The binder covers a lysine-rich face of the target. A helix near the target's N-terminus runs through the middle of it, offering one exposed aromatic ring and several lysines. Around that helix lie a few greasy side chains and more lysines from neighboring segments. The surface therefore asks for two things at once: flat, nonpolar side chains to cover the hydrophobic spots, and acids to answer the positive charge.

The target is methylated-DNA--[protein]-cysteine S-methyltransferase, a DNA repair protein, and the binder is a nanobody. Every structure and every binding outcome here is computed; none has been measured.

Target sequence: MKSFQKKVLFLAKKIPRGKVATYGEIARILKTSPRAVGQALHANHCPIKIPCHRVVKSDGSLGGYSGGVRKKLELLKKEGIKIINGKIFNFKKYFKKLT

Starting binder sequence: QVQLQESGGGLVQPGGSLRLSCAASGSTDNIFIMGWYRQDPGKGRELVALIFDDGFTIYAGSVKGRFTISRDNAKNTVYLEMSSLKPEDTAVYYCNAQRFDDDFDPYEFWGQGTQVTVSS

This is the structural model for those sequences.
């Protein structure tokens, strides 16, 4: 596993159950682009213990997931995150700043 | 098994400086992250600074510009240079190390902590 991918996964691990972070927040911390963060999360299967499903877009939409967007939606709803029409409702309630 | 030994804590006046050190021993191959957390009594541990095996650093906002983390991979040692110390920096400082296997199963290790007290 490449060093950049390990850093992205480490930050994703810090996201608590019932909260989300954005590709942009992780990109800011690692001084990279949100697209590069997305590639690191989605290009290979995310390790089972890492909550990659908790990384979403800043507009509240879910973005991609290695298990498919339907599975990502199910995982987030199971954690108590309210999603309406494919977007996280009241996004600020669930946002976790990682630093 | 990794053992972490902190040193360098103590009592210092506001505006002062301290240098913390933490040496790792035991099974130290592939330590990916080393860093420092701190804890006030009755509170959880909060991040202070992290350094990755390639030298990339992350700082808590409250210490950025005042603290510098560095790492000597050959000695498996991490340092925290603390300057412009404030009373709110008073805490027990814990060394932390993490390594990952190929399946990204993390192994996390903690030191016993060293007290830093900033008081006039």
């Amino acid at each position: 596993m490449k060093s950049f991918q390990k850093k992205v996964l480490f930050l994703a691990k810090k996201i608590p159950r019932g909260k989300v972070a954005t590709y942009g927040e992780i990109a800011r911390i690692l001084k990279t682009s949100p697209r590069a963060v997305g590639q690191a999360l989605h290009a290979n299967h995310c390790p089972i213990k890492i909550p990659c499903h908790r990384v979403v877009k800043s507009d509240g939409s879910l973005g991609g997931y290695s298990g498919g967007v339907r599975k990502k939606l199910e995982l987030l709803k199971k954690e108590g995150i309210k999603i309406i029409n494919g977007k996280i409702f009241n996004f600020k309630k669930y946002f976790k700043k990682l630093t | 098994q990794v053992q972490l030994q902190e040193s360098g804590g103590g009592l210092v006046q506001p505006g002062g400086s301290l240098r913390l050190s933490c040496a790792a021993s035991g099974s130290t191959d592939n330590i990916f992250i080393m860093g420092w957390y701190r804890q006030d009594p009755g509170k959880g541990r909060e991040l202070v600074a992290l350094i990755f095996d390639d030298g990339f650093t992350i700082y808590a906002g409250s210490v950025k510009g005042r603290f510098t983390i560095s790492r000597d991979n050959a000695k498996n040692t991490v340092y925290l240079e603390m300057s412009s110390l404030k009373p709110e920096d008073t805490a027990v400082y814990y060394c932390n190390a993490q390594r990952f296997d190929d399946d990204f199963d993390p192994y996390e290790f903690w030191g016993q902590g060293t007290q830093v007290t900033v008081s006039s």

Numbering is sequential along each chain, not an antibody scheme. In the starting model, binder F32 lies over target K6 and K7, while I33, L50, F52 and Q98 meet target F10. Binder F56 covers K7, L30 and K31, and I58 touches I29. Binder D54 pairs with K7, and D105 with K49. Binder F104 reaches M1, K6, L9, P47 and I50. The starting binder is the first template.

Design 1: position 98

The mutation is Q98->D, in CDR3. Relative to the template, it is predicted to make the interaction with the target far stronger. Q98 only packs against target F10; D98 keeps that contact and adds a salt bridge with K13. Nearby, binder F100 gains contacts with L9, F10 and K13, while F104 loses K6. The likely reason is charge: an acid suits a neighborhood of lysines better than a neutral amide does. Q98->D is carried forward into the new template.

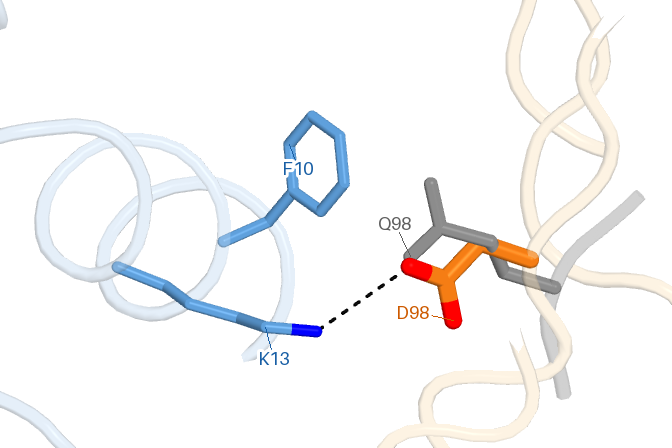
Close-up of Q98->D beside target F10 and K13, with the old side chain gray, the new one orange and the target's residues blue. Here and below, any dashes link polar atoms that lie close in one sampled model; the text goes by what most predictions agree on, which may be fewer bonds.

Design 2: positions 54 and 58

The mutations are D54->G and I58->V, both in CDR2. Grafting them onto the template is predicted to loosen its grip on the target severely. In the template, D54 forms a salt bridge with target K7 and I58 packs against I29. With both changed, the model no longer places the binder reliably, so no new contacts can be read. Glycine has no side chain to pair with K7, which may be the larger loss, since valine stays nonpolar; the pair is not separated here. The template stays as it was.

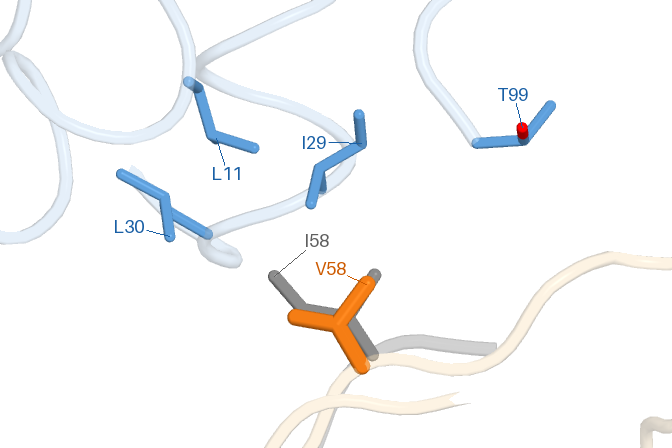
Close-up of I58->V near target L11, I29, L30 and T99.

Design 3: positions 100 and 103

The mutations are F100->V and D103->K, in CDR3. Binding of the binder after both is predicted to be about on par with that of the template. F100 spreads over target K6, L9, F10, K13 and I50; V100 keeps only K6 and F10. D103 sits at the edge of K49, and K103 makes no lasting contact. F104 also gives up P47. The smaller side chain plausibly explains the reduced coverage at 100, but the contacts do not explain why so much loss costs so little. The template is unchanged.

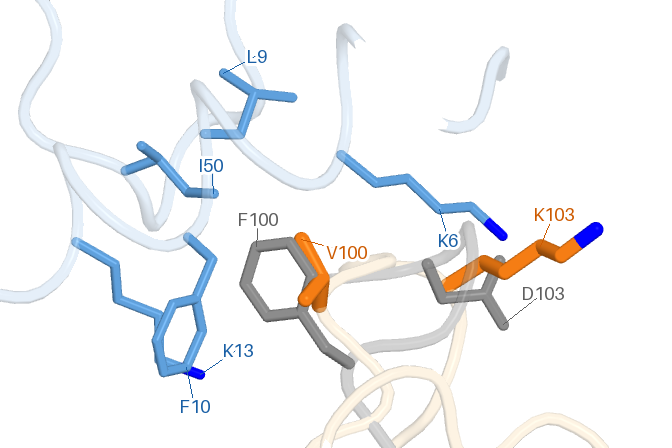
Close-up of F100->V and D103->K with target K6, L9, F10, K13 and I50.

Design 4: positions 33, 99 and 106

The mutations are I33->V in CDR1, with R99->K and P106->D in CDR3. Relative to the template, they are predicted to make the interaction with the target stronger. V33 still packs against target F10, and position 99 touches nothing before or after. P106 only grazes K13, whereas D106 packs on it and forms a salt bridge. Elsewhere, F32 reaches F10, D54 hydrogen-bonds to S3, and D98 switches its salt bridge from K13 to K14; L50 loses F10. The added acid among lysines is a plausible contributor, though the three mutations are not tested apart. All three join the template.

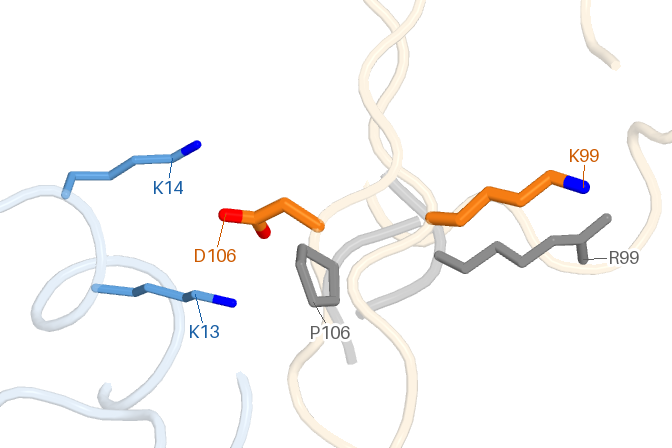
Close-up of P106->D and R99->K near target K13 and K14.

Design 5: positions 32 and 108

The mutations are F32->I in CDR1 and E108->S in CDR3. Grafting them onto the template is predicted to loosen its grip on the target. F32 packs against target K6, K7 and F10; I32 merely brushes K6. E108 has a salt bridge with K14, and S108 has no lasting contact. F100 also loses its backbone hydrogen bond to K6 and its packing on I50. The design gives up both an aromatic surface and a negative charge, either of which could matter, and their shares cannot be told apart. The template stays.

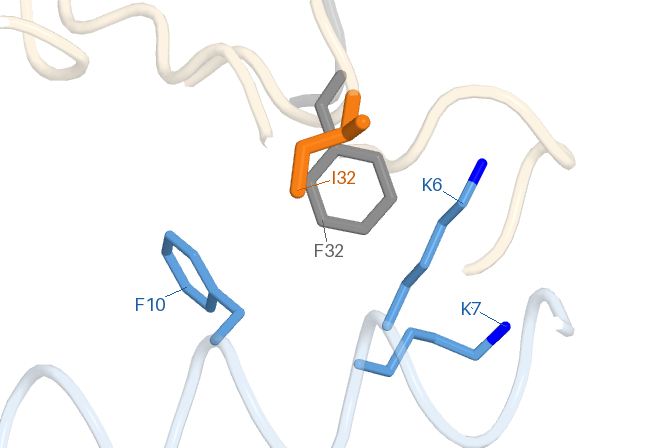
Close-up of F32->I with target K6, K7 and F10.

Design 6: position 105

The mutation is D105->Y, in CDR3. Binding of the binder after it is predicted to be about on par with that of the template. D105 holds target K49 through a salt bridge; Y105 instead hydrogen-bonds to K49 and packs on it. L50 regains F10, while D103 loses its backbone hydrogen bond to K49. Tyrosine probably compensates for the missing charge with its polar group and larger surface. The template is unchanged.

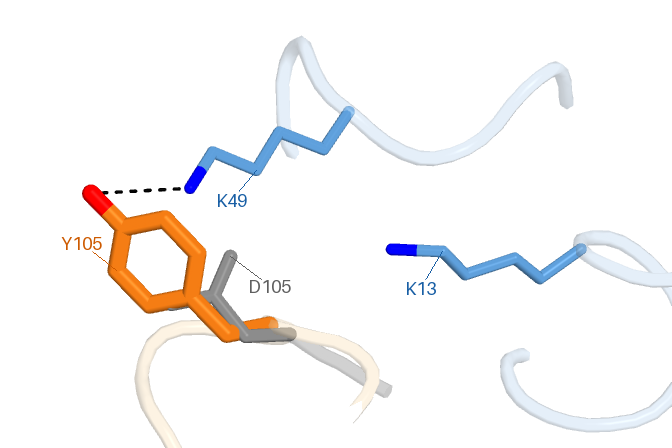
Close-up of D105->Y near target K13 and K49.

Design 7: positions 32 and 98

The mutations are F32->W in CDR1 and D98->N in CDR3. Relative to the template, they are predicted to make the interaction with the target neither clearly stronger nor clearly weaker. W32 packs against the same target residues as F32: K6, K7 and F10. N98 loses the salt bridge with K14 and has only marginal contact with K14 and F10. Tryptophan likely fits because it is also a broad aromatic, but any gain there could be hiding a cost at 98. The template stays.

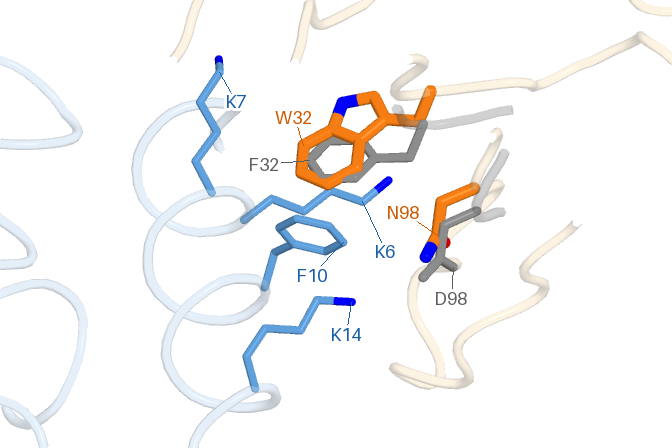
Close-up of F32->W and D98->N with target K6, K7, F10 and K14.

Design 8: positions 32 and 56

The mutations are F32->D in CDR1 and F56->W in CDR2. Grafting them onto the template is predicted to loosen its grip on the target severely. D32 gains a salt bridge with target K6 but no longer covers K7 or F10. W56 keeps all the contacts of F56, with K7, L30 and K31. F100 loses its backbone hydrogen bond to K6 and its packing on L9 and I50. One new ion pair probably does not repay the lost aromatic surface at 32, although W56 cannot be cleared of blame. The template is unchanged.

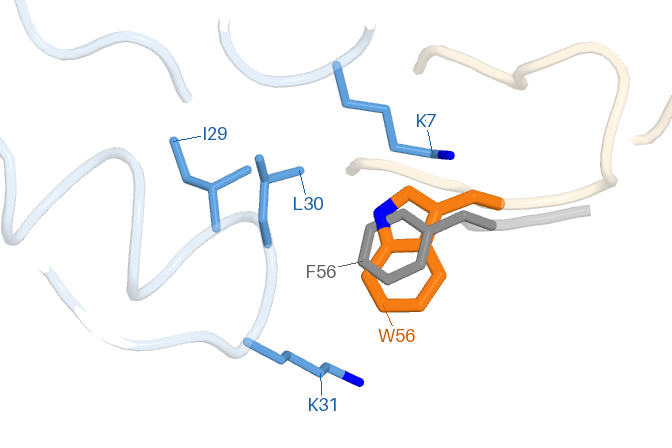
Close-up of F56->W with target K7, I29, L30 and K31.

Design 9: positions 52 and 105

The mutations are F52->E in CDR2 and D105->E in CDR3. Binding of the binder after both is predicted to be far worse than that of the template. F52 packs against target K7 and F10, and D105 forms a salt bridge with K49. The changed binder has no dependable modelled placement, so its contacts cannot be compared. D105->E preserves the charge, while F52->E puts a charged group where a ring meets F10; that makes 52 the likelier source of trouble, but not a proven one. The template stays.

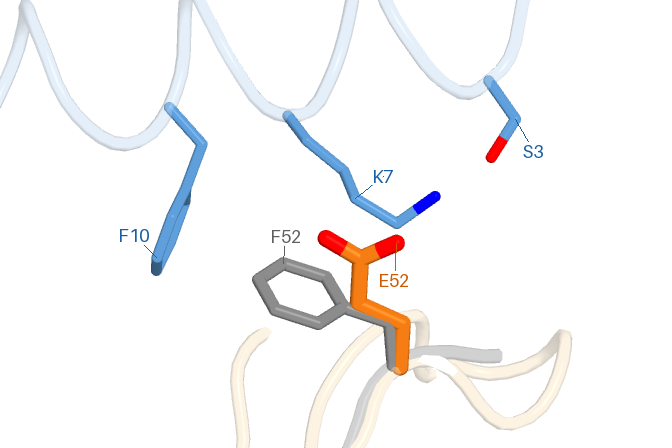
Close-up of F52->E laid onto the earlier design's pose, with target S3, K7 and F10.

Design 10: positions 29, 98 and 106

The mutations are D29->S in CDR1, with D98->V and D106->S in CDR3. Relative to the template, they are predicted to leave the interaction with the target about as strong as before. Position 29 makes no lasting contact either way. V98 loses the salt bridge with target K14 and only skims F10; S106 replaces a salt bridge with K13 by a hydrogen bond. Y37 gains a hydrogen bond to K14, L50 regains F10, and D105 packs on K49. Against that, F32 loses F10, D54 loses S3, and F100 loses its backbone bond to K6. The new polar contacts may offset the missing charges. The template is unchanged.

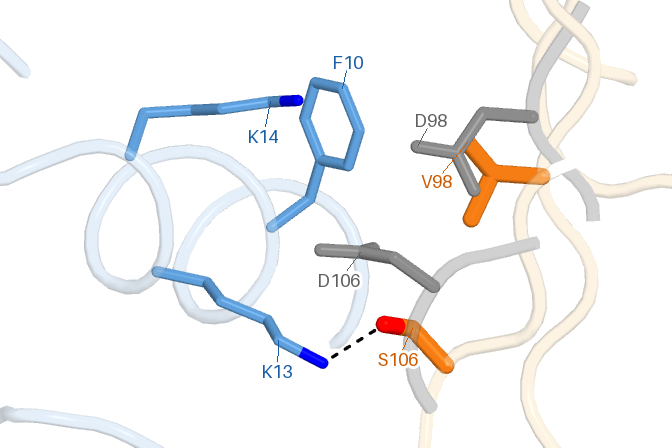
Close-up of D106->S and D98->V near target F10, K13 and K14.

Design 11: position 104

The mutation is F104->I, in CDR3. Grafting it onto the template is predicted to leave its grip on the target about the same. F104 packs against target M1, L9, P47, K49 and I50, and its backbone hydrogen-bonds to K13; I104 keeps none of this. D98 moves its salt bridge from K14 to K13, and D102 packs on M1 but loses its salt bridge with K6. D103 loses its backbone bond to K49. These contacts do not explain the even outcome. The template stays.

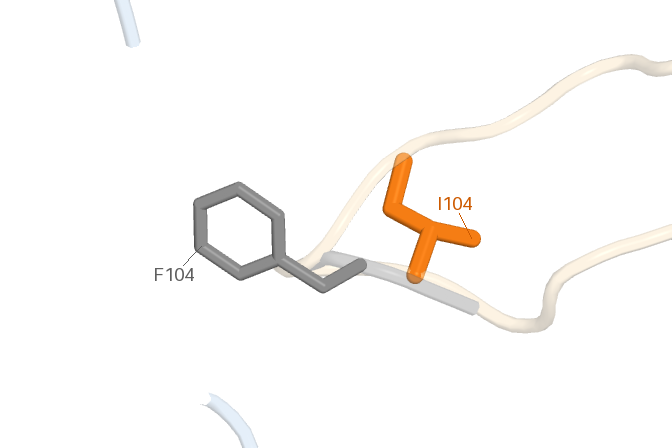
Close-up of F104->I, with the old binder laid onto the new pose and no target residue close enough to be drawn.

Design 12: position 106

The mutation is D106->E, in CDR3. Binding of the binder after it is predicted to be about on par with that of the template. D106 packs on target K13 and pairs with it; E106 still packs on K13 but forms its salt bridge with K14. The charge is kept, and the longer acid simply finds another lysine, which probably accounts for the small effect. The template is unchanged.

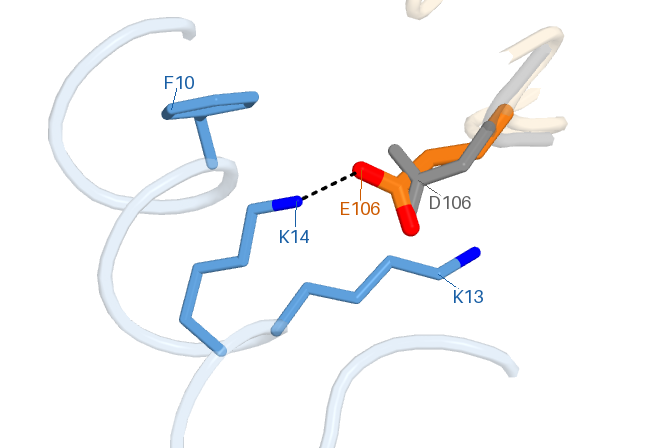
Close-up of D106->E with target F10, K13 and K14.

Design 13: position 103

The mutation is D103->E, in CDR3. Relative to the template, it is predicted to make the interaction with the target neither clearly stronger nor clearly weaker. The contact with target K49 is a hydrogen bond from the binder's backbone, and it is present before and after. Since the side chain does not make that bond, lengthening it likely changes little. The template stays.

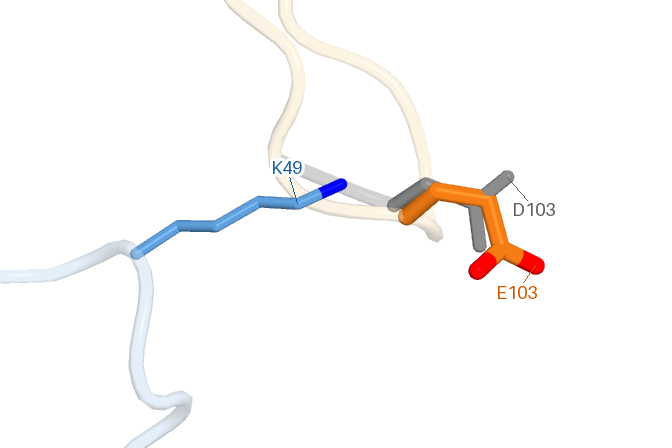
Close-up of D103->E beside target K49.

Design 14: position 54

The mutation is D54->L, in CDR2. Grafting it onto the template is predicted to loosen its grip on the target severely. D54 hydrogen-bonds to target S3 and forms a salt bridge with K7. Leucine can do neither with its side chain, and the model finds no trustworthy placement for the binder. Here the mutation stands alone, so the loss belongs to position 54, most likely through the missing charge and polarity. The template is unchanged.

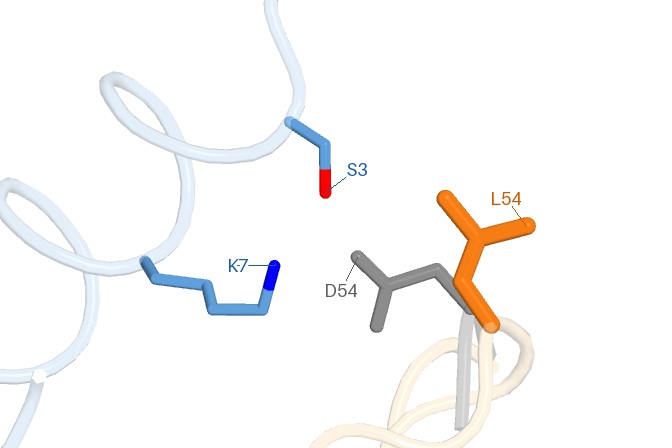
Close-up of D54->L laid onto the earlier design's pose, with target S3 and K7.

Design 15: position 103

The mutation is D103->Q, in CDR3. Binding of the binder after it is predicted to be about on par with that of the template. The backbone hydrogen bond to target K49 survives, this time with a neutral side chain. That suggests the acid's charge at 103 contributes little. The template stays.

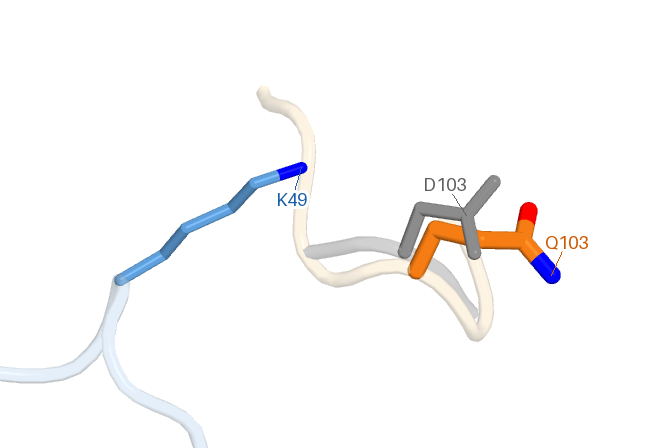
Close-up of D103->Q beside target K49.

Design 16: positions 32, 54 and 103

The mutations are F32->D in CDR1, D54->W in CDR2 and D103->W in CDR3. Relative to the template, they are predicted to make the interaction with the target far weaker. At stake are F32's packing on target K6, K7 and F10, D54's bonds to S3 and K7, and the backbone bond from 103 to K49. No reliable arrangement emerges for the changed binder. Positions 32 and 54 effectively swap chemistry, putting an acid where a ring lay and a ring where an acid lay, which plausibly hurts; the individual shares remain unknown. The template is unchanged.

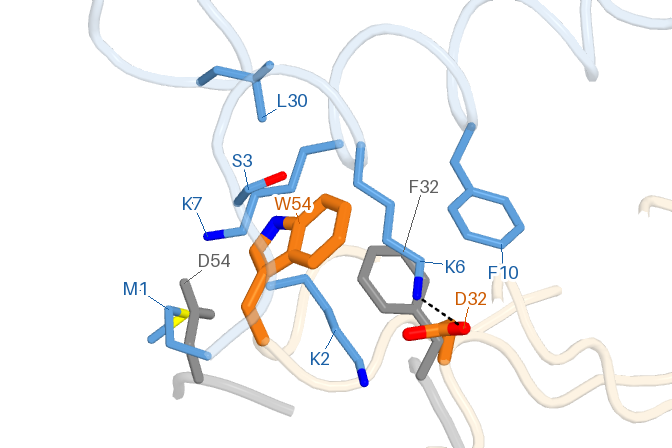
Close-up of F32->D and D54->W with target M1, K2, S3, K6, K7, F10 and L30.

Design 17: positions 28 and 107

The mutations are T28->I in CDR1 and Y107->S in CDR3. Grafting them onto the template is predicted to improve its grip on the target. Neither position has a lasting target contact before or after. L50 regains target F10, but D98 loses its salt bridge with K14, D102 loses its own with K6, and D106 no longer packs on K13. The contacts do not explain the gain. Both mutations join the template.

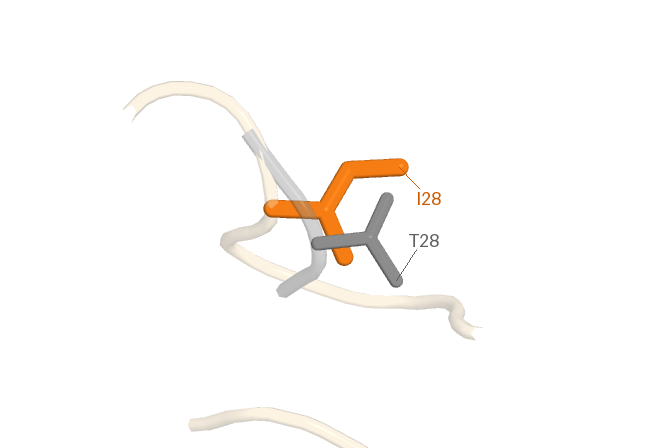
Close-up of T28->I, with no target residue close enough to be drawn.

Design 18: positions 103 and 104

The mutations are D103->S and F104->N, in CDR3. Binding of the binder after both is predicted to be about on par with that of the template. D103's backbone bond to target K49 disappears, as do F104's packing on M1, L9, P47, K49 and I50 and its backbone bond to K13. D54 also loses S3. So many lost contacts would suggest a weaker binder, and the model gives no clear reason for the even result. The template stays.

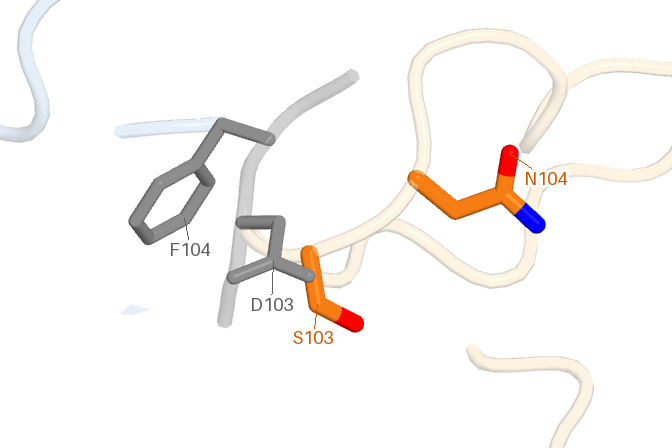
Close-up of F104->N and D103->S, with the old binder laid onto the new pose and no target residue close enough to be drawn.

The template from Design 17 is therefore the overall best, predicted to bind far better than the starting binder. It carries Q98->D, I33->V, R99->K, P106->D, T28->I and Y107->S.

Final binder sequence: QVQLQESGGGLVQPGGSLRLSCAASGSIDNIFVMGWYRQDPGKGRELVALIFDDGFTIYAGSVKGRFTISRDNAKNTVYLEMSSLKPEDTAVYYCNADKFDDDFDDSEFWGQGTQVTVSS

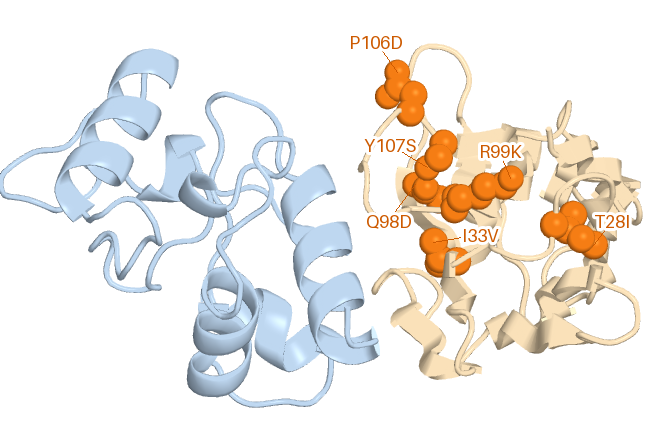
The whole final complex, with the target pale blue, the binder pale orange and the side chains that differ from the start shown as orange spheres.

What this target wants from a binder

The predictions favor an acid at 54, facing target K7 and S3. Leucine fails there on its own, and glycine and tryptophan fail in combinations. They also favor a broad aromatic at 32, over K6, K7 and F10: tryptophan is tolerated, while isoleucine and aspartate appear only in weakened designs, always with other mutations. Keeping F52 against F10 and K7 is prudent, since its only replacement, glutamate, comes with a severe loss, though alongside D105->E. F56 covers K7, L30 and K31, but its own importance is untested.

Acids near K13, K14 and K49 suit this surface, yet not every one is essential. D98 helps greatly in the starting binder, while later asparagine and valine are tolerated in combinations. Position 106 accepts glutamate, and serine in a combination; 105 accepts tyrosine. E108 deserves caution, because its loss is tested only together with F32->I.

Position 103 is permissive, and 104 tolerates even the loss of its many contacts. F100->V is also tolerated, alongside D103->K. A long contact list is thus a poor guide by itself. The clearest thing to avoid is removing the acid at 54; next comes placing a charge where 32 or 52 offers a ring. The gain with T28->I and Y107->S shows that positions away from the target can matter too, for reasons the contacts leave open.